Designing a minibinder against a pyrophosphokinase

An isoleucine on one of the target's helices offers a hydrophobic knob in a site otherwise rich in charged side chains. The target is 2-amino-4-hydroxy-6-hydroxymethyldihydropteridine pyrophosphokinase from Spirochaetales, and the design is an 89-residue helical minibinder. All structures and binding outcomes here are computed, not measured.

Target sequence: MPLVVLGLGSNQGDSLRILEKAVEVLGIILGSLRQASIYETVPLHVTDQPKFFNTAVAGEYSKEPWALLSEIHKVEASFGRDRSKERRWGERTLDIDILLFGDQIIANHPLLEVPHPRLKERRFALEPLLELCPDAIDPASGIQYSGICRALPEQGIRRISGV

Starting binder sequence: MKRLTRRERRQARRLLKYIERSIKVLEKLQGKGGEDEAGRRSLKVMRALYQIYGPDEVPNKALEMFVPADRNVDLAIEFLKFARDFVKQ

The predicted pose of the binder on its target:
């Protein structure tokens, strides 16, 4: 049964509470769920936008990657996400990304790409992933994500103690 | 309507009893806190719904009502009543 890693992010409402509840829901979907610490990140665009909060979960999933994506979209929707209206403010209640799905490489742009195409560029995804899976590799290159993360510039991320 | 196996029908009957007991317990807690109890019971029910029926057969509204159910007992009761009605049909 493949191990999957999901990245979670929130910058709307009570983001810490939202992430905690999302992890609880994902524990219904994934087997043997583990959660990383929560990380705070600096907004990229405007000074008055809320801070982003990120975490990751790892767990077992026995169905196809498309089935997981469908379940993720249902979870996002249950937190009030409406993809048809979402682009209004750059603000999001809950985003869930598939970072890794076992050693699979899926290149069905733009609908389903695994590993996530931006994973290698984002400390806010790599740090929680490496907390859960320190020896994780990019299945396409064989390169360890720990080395990739170490080579990235600082991006204004910090671990928040506790959950 | 999903066709359930014999094992799943037994599980659904046990789930229904648990839901009905849970509603009674939470009704006694209305106005007295009880958010931890609401959360625990709602989670057990939501997990059982997915295990018995699968995510494709459980209405999205069940998940939408489950997400806020641990905030207070009244919201949990609403979720549980929805789940009860779903299991009964």
């Amino acid at each position: 049964m493949p191990l999957v890693v999901l990245g979670l992010g929130s910058n709307q409402g009570d983001s810490l509470r939202i992430l905690e509840k999302a992890v609880e829901v994902l524990g219904i979907i994934l087997g043997s769920l583990r959660q990383a610490s929560i990380y705070e990140t600096v907004p990229l665009h405007v000074t008055d936008q809320p801070k982003f909060f990120n975490t990751a979960v790892a767990g077992e999933y026995s169905k196809e990657p498309w089935a997981l994506l469908s379940e993720i979209h249902k979870v996002e929707a249950s937190f009030g996400r409406d993809r048809s209206k979402e682009r209004r403010w750059g603000e999001r209640t809950l985003d869930i990304d598939i970072l890794l799905f076992g050693d699979q490489i899926i290149a069905n742009h733009p609908l389903l790409e695994v590993p996530h195409p931006r994973l290698k560029e984002r400390r806010f995804a790599l740090e929680p992933l490496l907390e859960l899976c320190p020896d994780a590799i990019d299945p396409a290159s064989g390169i360890q994500y720990s080395g990739i993360c170490r080579a990235l510039p600082e991006q204004g991320i910090r671990r928040i103690s506790g959950v | 309507m999903k066709r359930l196996t014999r094992r799943e029908r037994r599980q659904a009957r046990r789930l229904l009893k648990y839901i009905e007991r849970s509603i009674k317990v939470l009704e006694k807690l209305q106005g007295k806190g009880g958010e931890d109890e609401a959360g625990r019971r709602s989670l057990k029910v939501m997990r059982a719904l997915y295990q018995i029926y699968g995510p494709d057969e459980v209405p999205n509204k069940a998940l939408e009502m489950f997400v806020p159910a641990d905030r207070n007992v009244d919201l949990a009761i609403e979720f549980l009543k929805f789940a009860r009605d779903f299991v009964k049909q």

That isoleucine, target Ile28, meets Leu43, Met46 and Tyr50 of binder helix 2. From binder helix 3, Leu63, Phe66 and Val67 cover a patch that includes target Val25, Val75 and Phe79. Each mutant is made from the baseline, the best design so far, and compared with it. All mutations are in the binder.

Mutant 1. The p.Asp56Ser, p.Glu64Asp, p.Asp70Arg variant is predicted to be a far worse binder than the baseline. The binder's loop residue Asp70 ordinarily forms salt bridges with target Arg17 and Lys21, so arginine would replace attraction with repulsion. This is a plausible cause, but the mutant cannot be placed reliably on the target, and the other mutations may contribute.

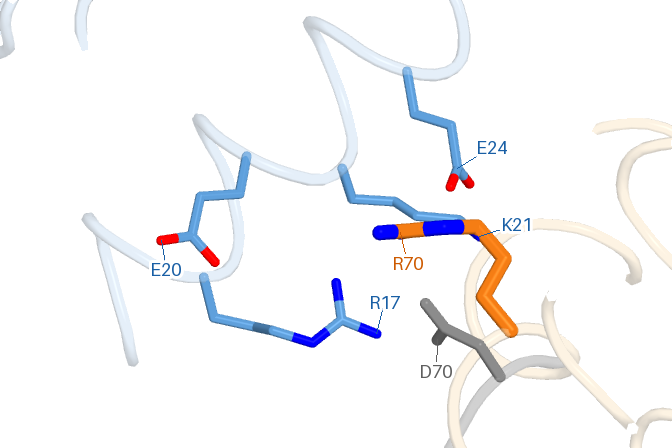
Mutation p.Asp70Arg is overlaid on the baseline pose, with the old side chain gray, the new one orange, and target Arg17, Glu20, Lys21 and Glu24 blue. These views use one predicted model apiece and draw its polar contacts as dashes; the text goes by what most predictions agree on, which may be fewer bonds.

Mutant 2. With p.Tyr50Phe and p.Asn60Asp, expect much looser binding. No dependable complex emerges. Phenylalanine keeps the ring that meets target Ile28 but lacks the hydroxyl, while aspartate puts a charge where binder Asn60, in helix 3, rests against target Lys74. Either change could be responsible.

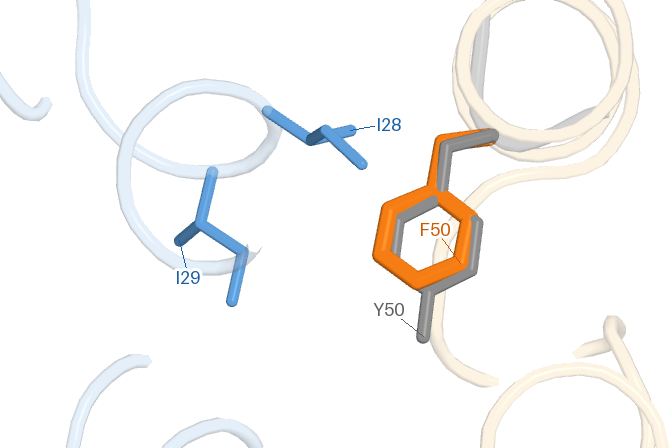
Mutation p.Tyr50Phe is shown beside target Ile28 and Ile29.

Mutant 3. For p.Leu43His, p.Arg47Ile and p.Asp70Ser, predicted binding suffers greatly. Histidine brings a polar ring to where leucine lies against target Glu24 and Ile28, and serine cannot keep the aspartate's salt bridges. Binder Arg47 only grazes target Gly27 and Ile28 in the baseline. The mutant's own contacts are uncertain.

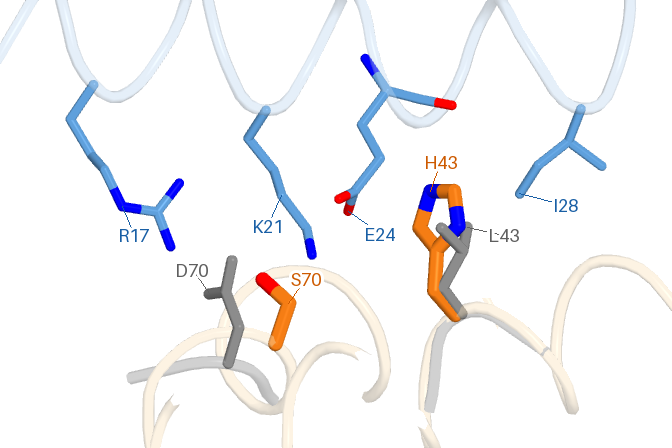
Mutations p.Leu43His and p.Asp70Ser are overlaid on the baseline pose near target Arg17, Lys21, Glu24 and Ile28.

Mutant 4. The p.Met46Gln, p.Tyr50Ile, p.Asp70Glu variant looks like a far worse binder in the model, with no settled orientation. The cover over target Ile28 becomes more polar and loses an aromatic ring, which may loosen it. Glutamate preserves the charge at binder position 70 but lengthens its reach.

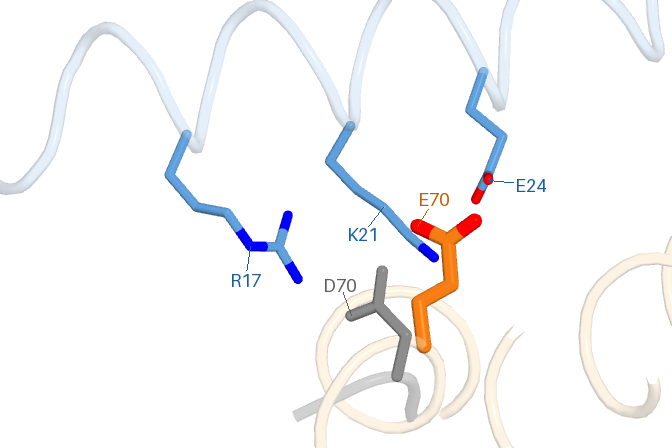
Mutation p.Asp70Glu is superimposed on the baseline pose beside target Arg17, Lys21 and Glu24.

Mutant 5. The pair p.Leu63Arg and p.Phe66Leu gives much looser computed binding and no trustworthy complex. Binder Leu63 normally nestles against target Val25, Val75 and Ser78, where burying a charge is probably costly. The second mutation also removes the ring that lies on target Lys21 and Val25.

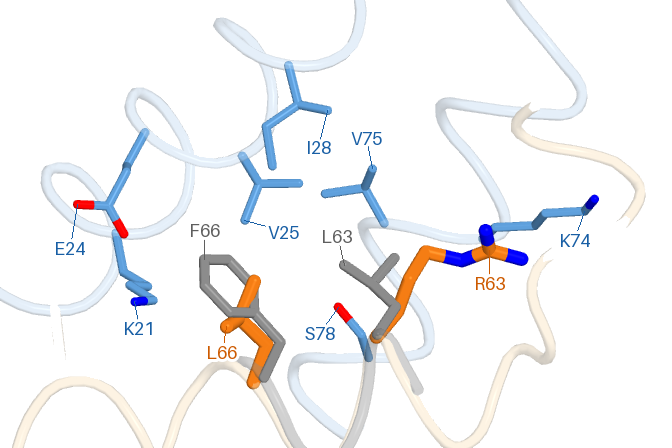
Mutations p.Leu63Arg and p.Phe66Leu are overlaid on the baseline pose among target Lys21, Val25, Val75 and Ser78.

Mutant 6. With p.Leu43Phe, p.Arg47Asn and p.Leu63Phe, modelled binding suffers severely. Both leucine positions stay hydrophobic, but rigid rings may fit poorly against target Ile28, Val25 and Val75. Without a reliable structure, crowding remains an inference.

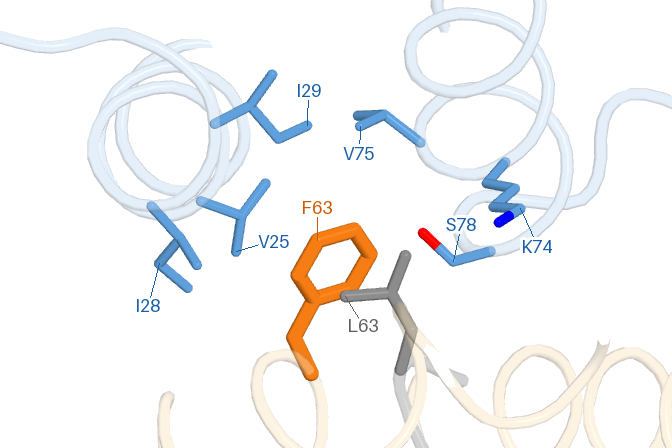
Mutation p.Leu63Phe appears with target Val25, Ile28, Val75 and Ser78.

Mutant 7. The p.Glu64Gln, p.Phe66Met, p.Val67Ser, p.Asp70Ser variant is predicted to bind far worse, and its placement is unresolved. It gives up the ring on target Lys21 and Val25, the valine on target Phe79, and the acid facing target Arg17. These losses may well add up.

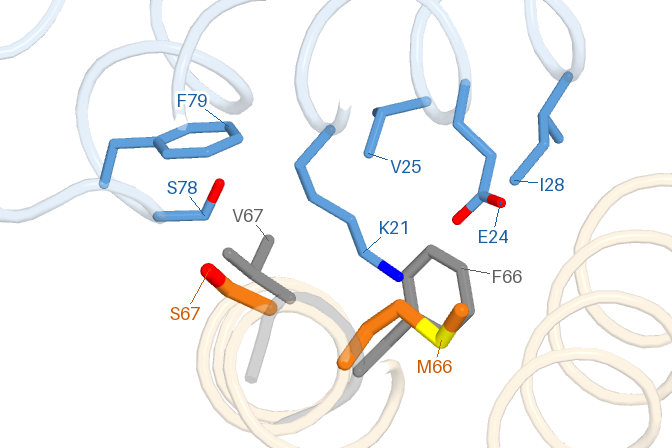
Mutations p.Phe66Met and p.Val67Ser are laid onto the baseline pose near target Lys21, Val25, Ser78 and Phe79.

Mutant 8. With p.Met1Arg, p.Gln11Glu and p.Lys88Arg, expect tighter binding. The positions lie at the binder's amino terminus, in helix 1 and in helix 4, respectively. None makes lasting contact with the target before or after mutation, so contacts do not explain the gain. This mutant becomes the baseline.

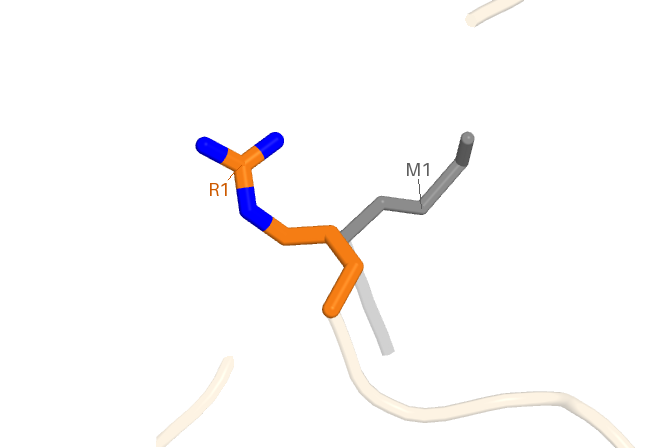
Mutation p.Met1Arg is shown with no target residue near enough to draw.

Mutant 9. For p.Ala48Ser and p.Asn60Glu, predicted binding suffers greatly. Binder position 48, in helix 2, has no stable target partner in either form, and Glu60 leans on target Lys74 as the asparagine does. The contacts leave the loss unexplained, although they show that an acid beside a lysine need not form a salt bridge.

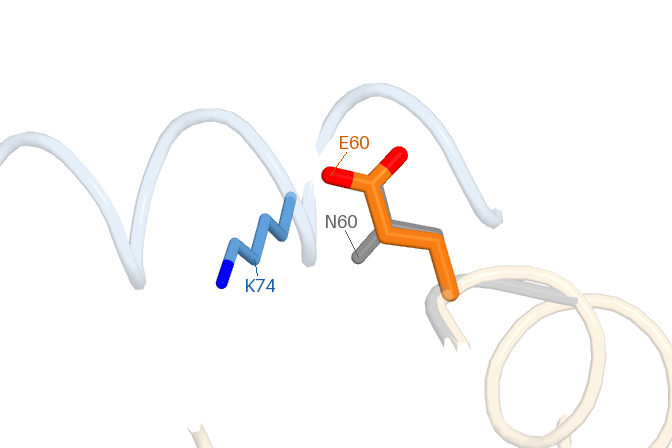
Mutation p.Asn60Glu is shown next to target Lys74.

Mutant 10. The p.Phe66Trp, p.Asp70Glu variant is modelled as a far worse binder, without a credible bound arrangement. In the baseline, binder Phe66 touches target Lys21, Val25 and Ile28, and binder Asp70 pairs with that lysine. Both mutations keep the chemical class while adding size, suggesting that this region is sensitive to geometry.

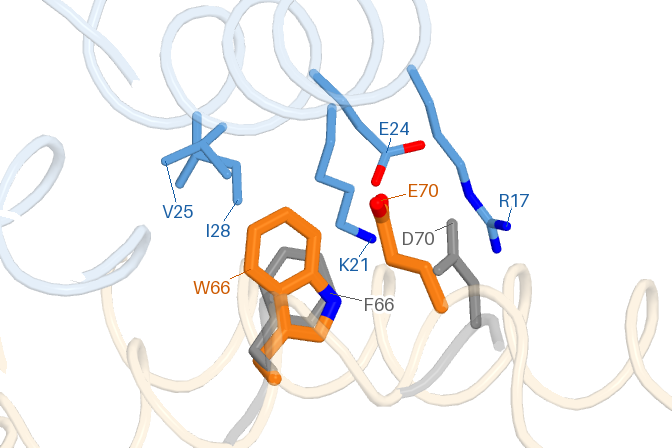
Mutations p.Phe66Trp and p.Asp70Glu are overlaid on the baseline pose beside target Arg17, Lys21, Val25 and Ile28.

Mutant 11. The pair p.Leu63Ile and p.Phe66Arg gives much looser predicted binding and no well-defined complex. Isoleucine branches closer to the backbone, which may spoil the fit against target Val25 and Val75. Arginine replaces a hydrophobic ring with a positive charge that could repel target Lys21.

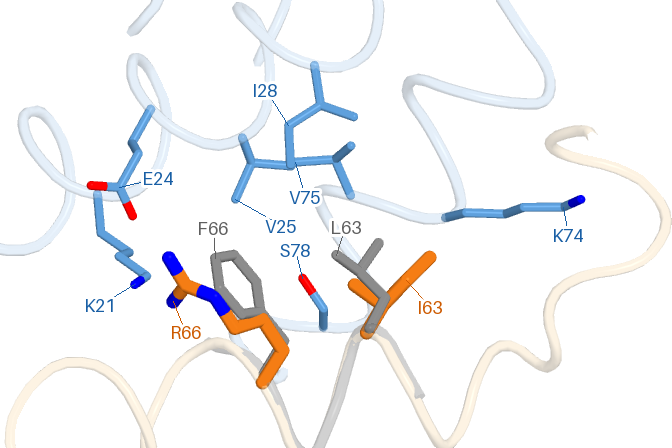
Mutations p.Leu63Ile and p.Phe66Arg are superimposed on the baseline pose near target Lys21, Val25, Ile28 and Val75.

Mutant 12. With p.Arg1Met and p.Pro68Asp, computed binding improves. The restored methionine has no steady target contact, while binder Asp68, unlike the proline, brushes target Ser78. Binder Arg47 now rests on target Ile28, binder Val67 reaches target Ser78, and binder Asp70 no longer lies near the like charge of target Glu24. Removing proline may let helix 3 settle better, though neither mutation is tested alone. Both are carried forward.

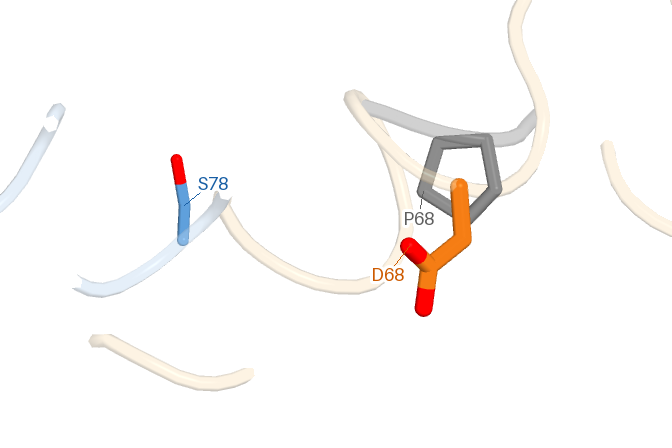
Mutation p.Pro68Asp is shown beside target Ser78.

Mutant 13. The p.Leu43Phe, p.Asp56Glu, p.Leu63Pro, p.Arg71Lys variant is expected to be a far worse binder and cannot be positioned with confidence. Proline is a natural suspect: it can disrupt helix 3, and it removes the leucine that now contacts target Val25, Lys74, Val75 and Ser78. The added bulk facing target Ile28 may also matter.

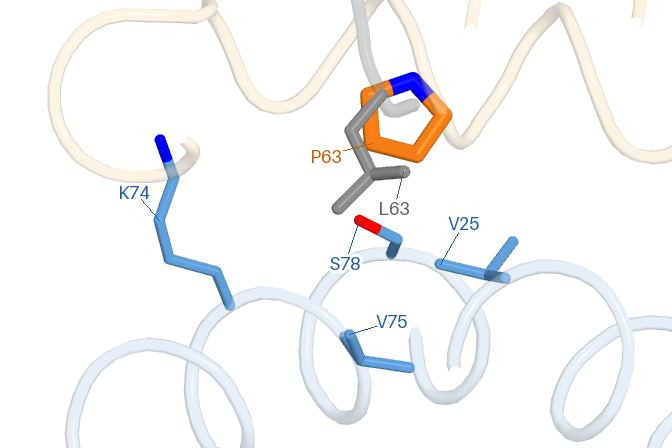
Mutation p.Leu63Pro appears with target Val25, Lys74, Val75 and Ser78.

Mutant 14. With p.Asn60Ser, p.Leu63Tyr and p.Asp70Trp, expect much looser binding. No clear binding mode remains. Binder Asn60 only skims target Lys74 in this baseline, so the likelier causes are a bulky tyrosine against the target's valines and the loss of the salt bridges to target Arg17 and Lys21.

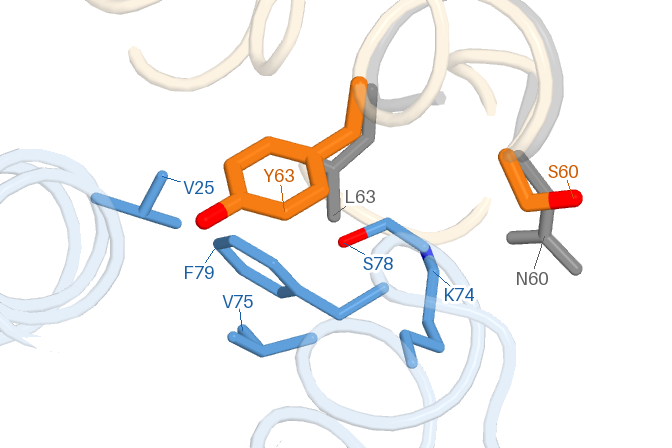
Mutations p.Leu63Tyr and p.Asn60Ser are laid onto the baseline pose among target Val25, Lys74, Val75, Ser78 and Phe79.

Mutant 15. For p.Pro55Ser, p.Asn60His, p.Glu64Asp and p.Arg88Lys, predicted binding improves. In the binder loop, Ser55 replaces proline's packing against target Glu71 with a hydrogen bond and keeps the backbone bond to target Lys74. Binder His60 lies against that lysine and hydrogen-bonds to its backbone and to target Ser78. Binder Asp64 also hydrogen-bonds to Ser78, which the longer glutamate only rests against, and gains a salt bridge with target Arg81. The restored Lys88 has no steady target partner. Elsewhere, target Lys21 gains a backbone hydrogen bond from binder Phe66 but loses its salt bridge with binder Asp70, and binder Asp56 nears the like charge of target Glu71. The new polar bonds plausibly outweigh these costs, and all four mutations enter the baseline.

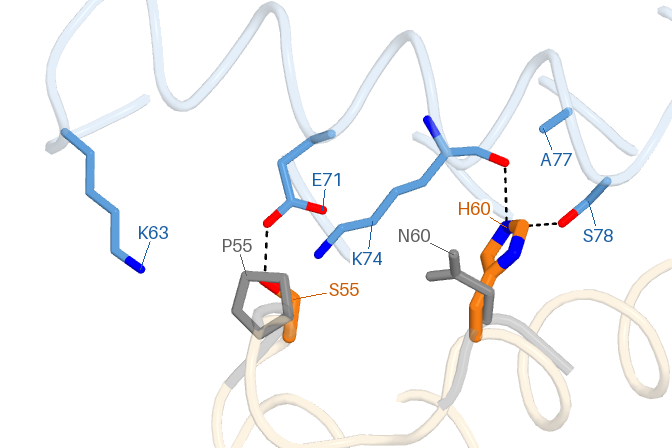
Mutations p.Pro55Ser and p.Asn60His are shown with target Glu71, Lys74, Ala77 and Ser78.

Mutant 16. The p.Phe66Tyr, p.Val67Ile variant looks like a worse binder than the baseline in the model. Binder Tyr66 gains a hydrogen bond to target Glu24, binder Ile67 reaches target Val25 and Trp89, and binder Asp70 regains its salt bridge with target Lys21. However, the backbone bond from position 66 to that lysine disappears, binder Leu63 leaves target Val25, and binder Arg47 loses a hydrogen bond to the backbone of target Gly27. The larger side chains may gain their contacts by disturbing the existing fit.

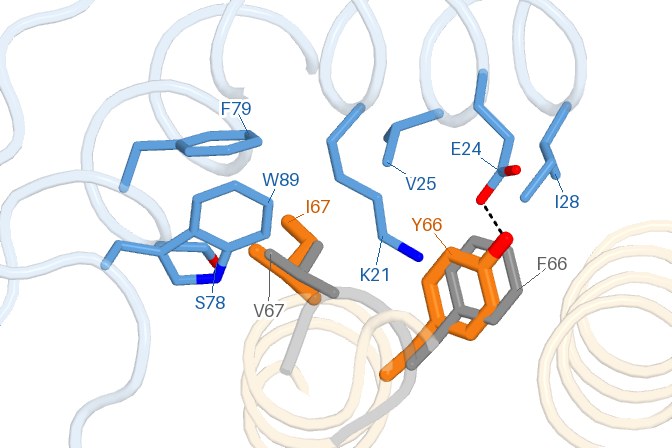
Mutations p.Val67Ile and p.Phe66Tyr appear with target Lys21, Glu24, Val25, Phe79 and Trp89.

The best design overall is mutant 15, which is predicted to bind far better than the starting design and has a confidently modelled interface. Its net mutations are p.Gln11Glu, p.Pro55Ser, p.Asn60His, p.Glu64Asp and p.Pro68Asp.

Final binder sequence: MKRLTRRERREARRLLKYIERSIKVLEKLQGKGGEDEAGRRSLKVMRALYQIYGSDEVPHKALDMFVDADRNVDLAIEFLKFARDFVKQ

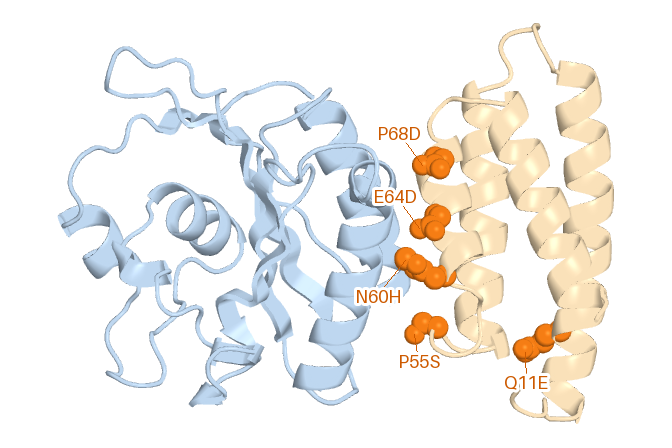
The final complex shows the target in pale blue, the binder in pale orange, and side chains that differ from the start as orange spheres.

For this target, the predictions favor a closely fitted hydrophobic center. Binder Leu43, Met46, Arg47 and Tyr50 cover target Ile28, while binder Leu63, Phe66 and Val67 cover target Val25, Val75 and Phe79. Around this center, they favor hydrogen-bonding side chains, with binder Ser55 and His60 facing target Glu71, Lys74 and Ser78. They also favor short acids opposite arginines: binder Asp64 and Asp68 for target Arg81, and binder Asp70 for target Arg17.

The predictions disfavor designs that replace binder Leu43, Tyr50, Leu63, Phe66 or Asp70, even with similar residues, or that put an acid at position 60. Because every mutant combines several mutations, these preferences are firmer for the pattern as a whole than for any single position.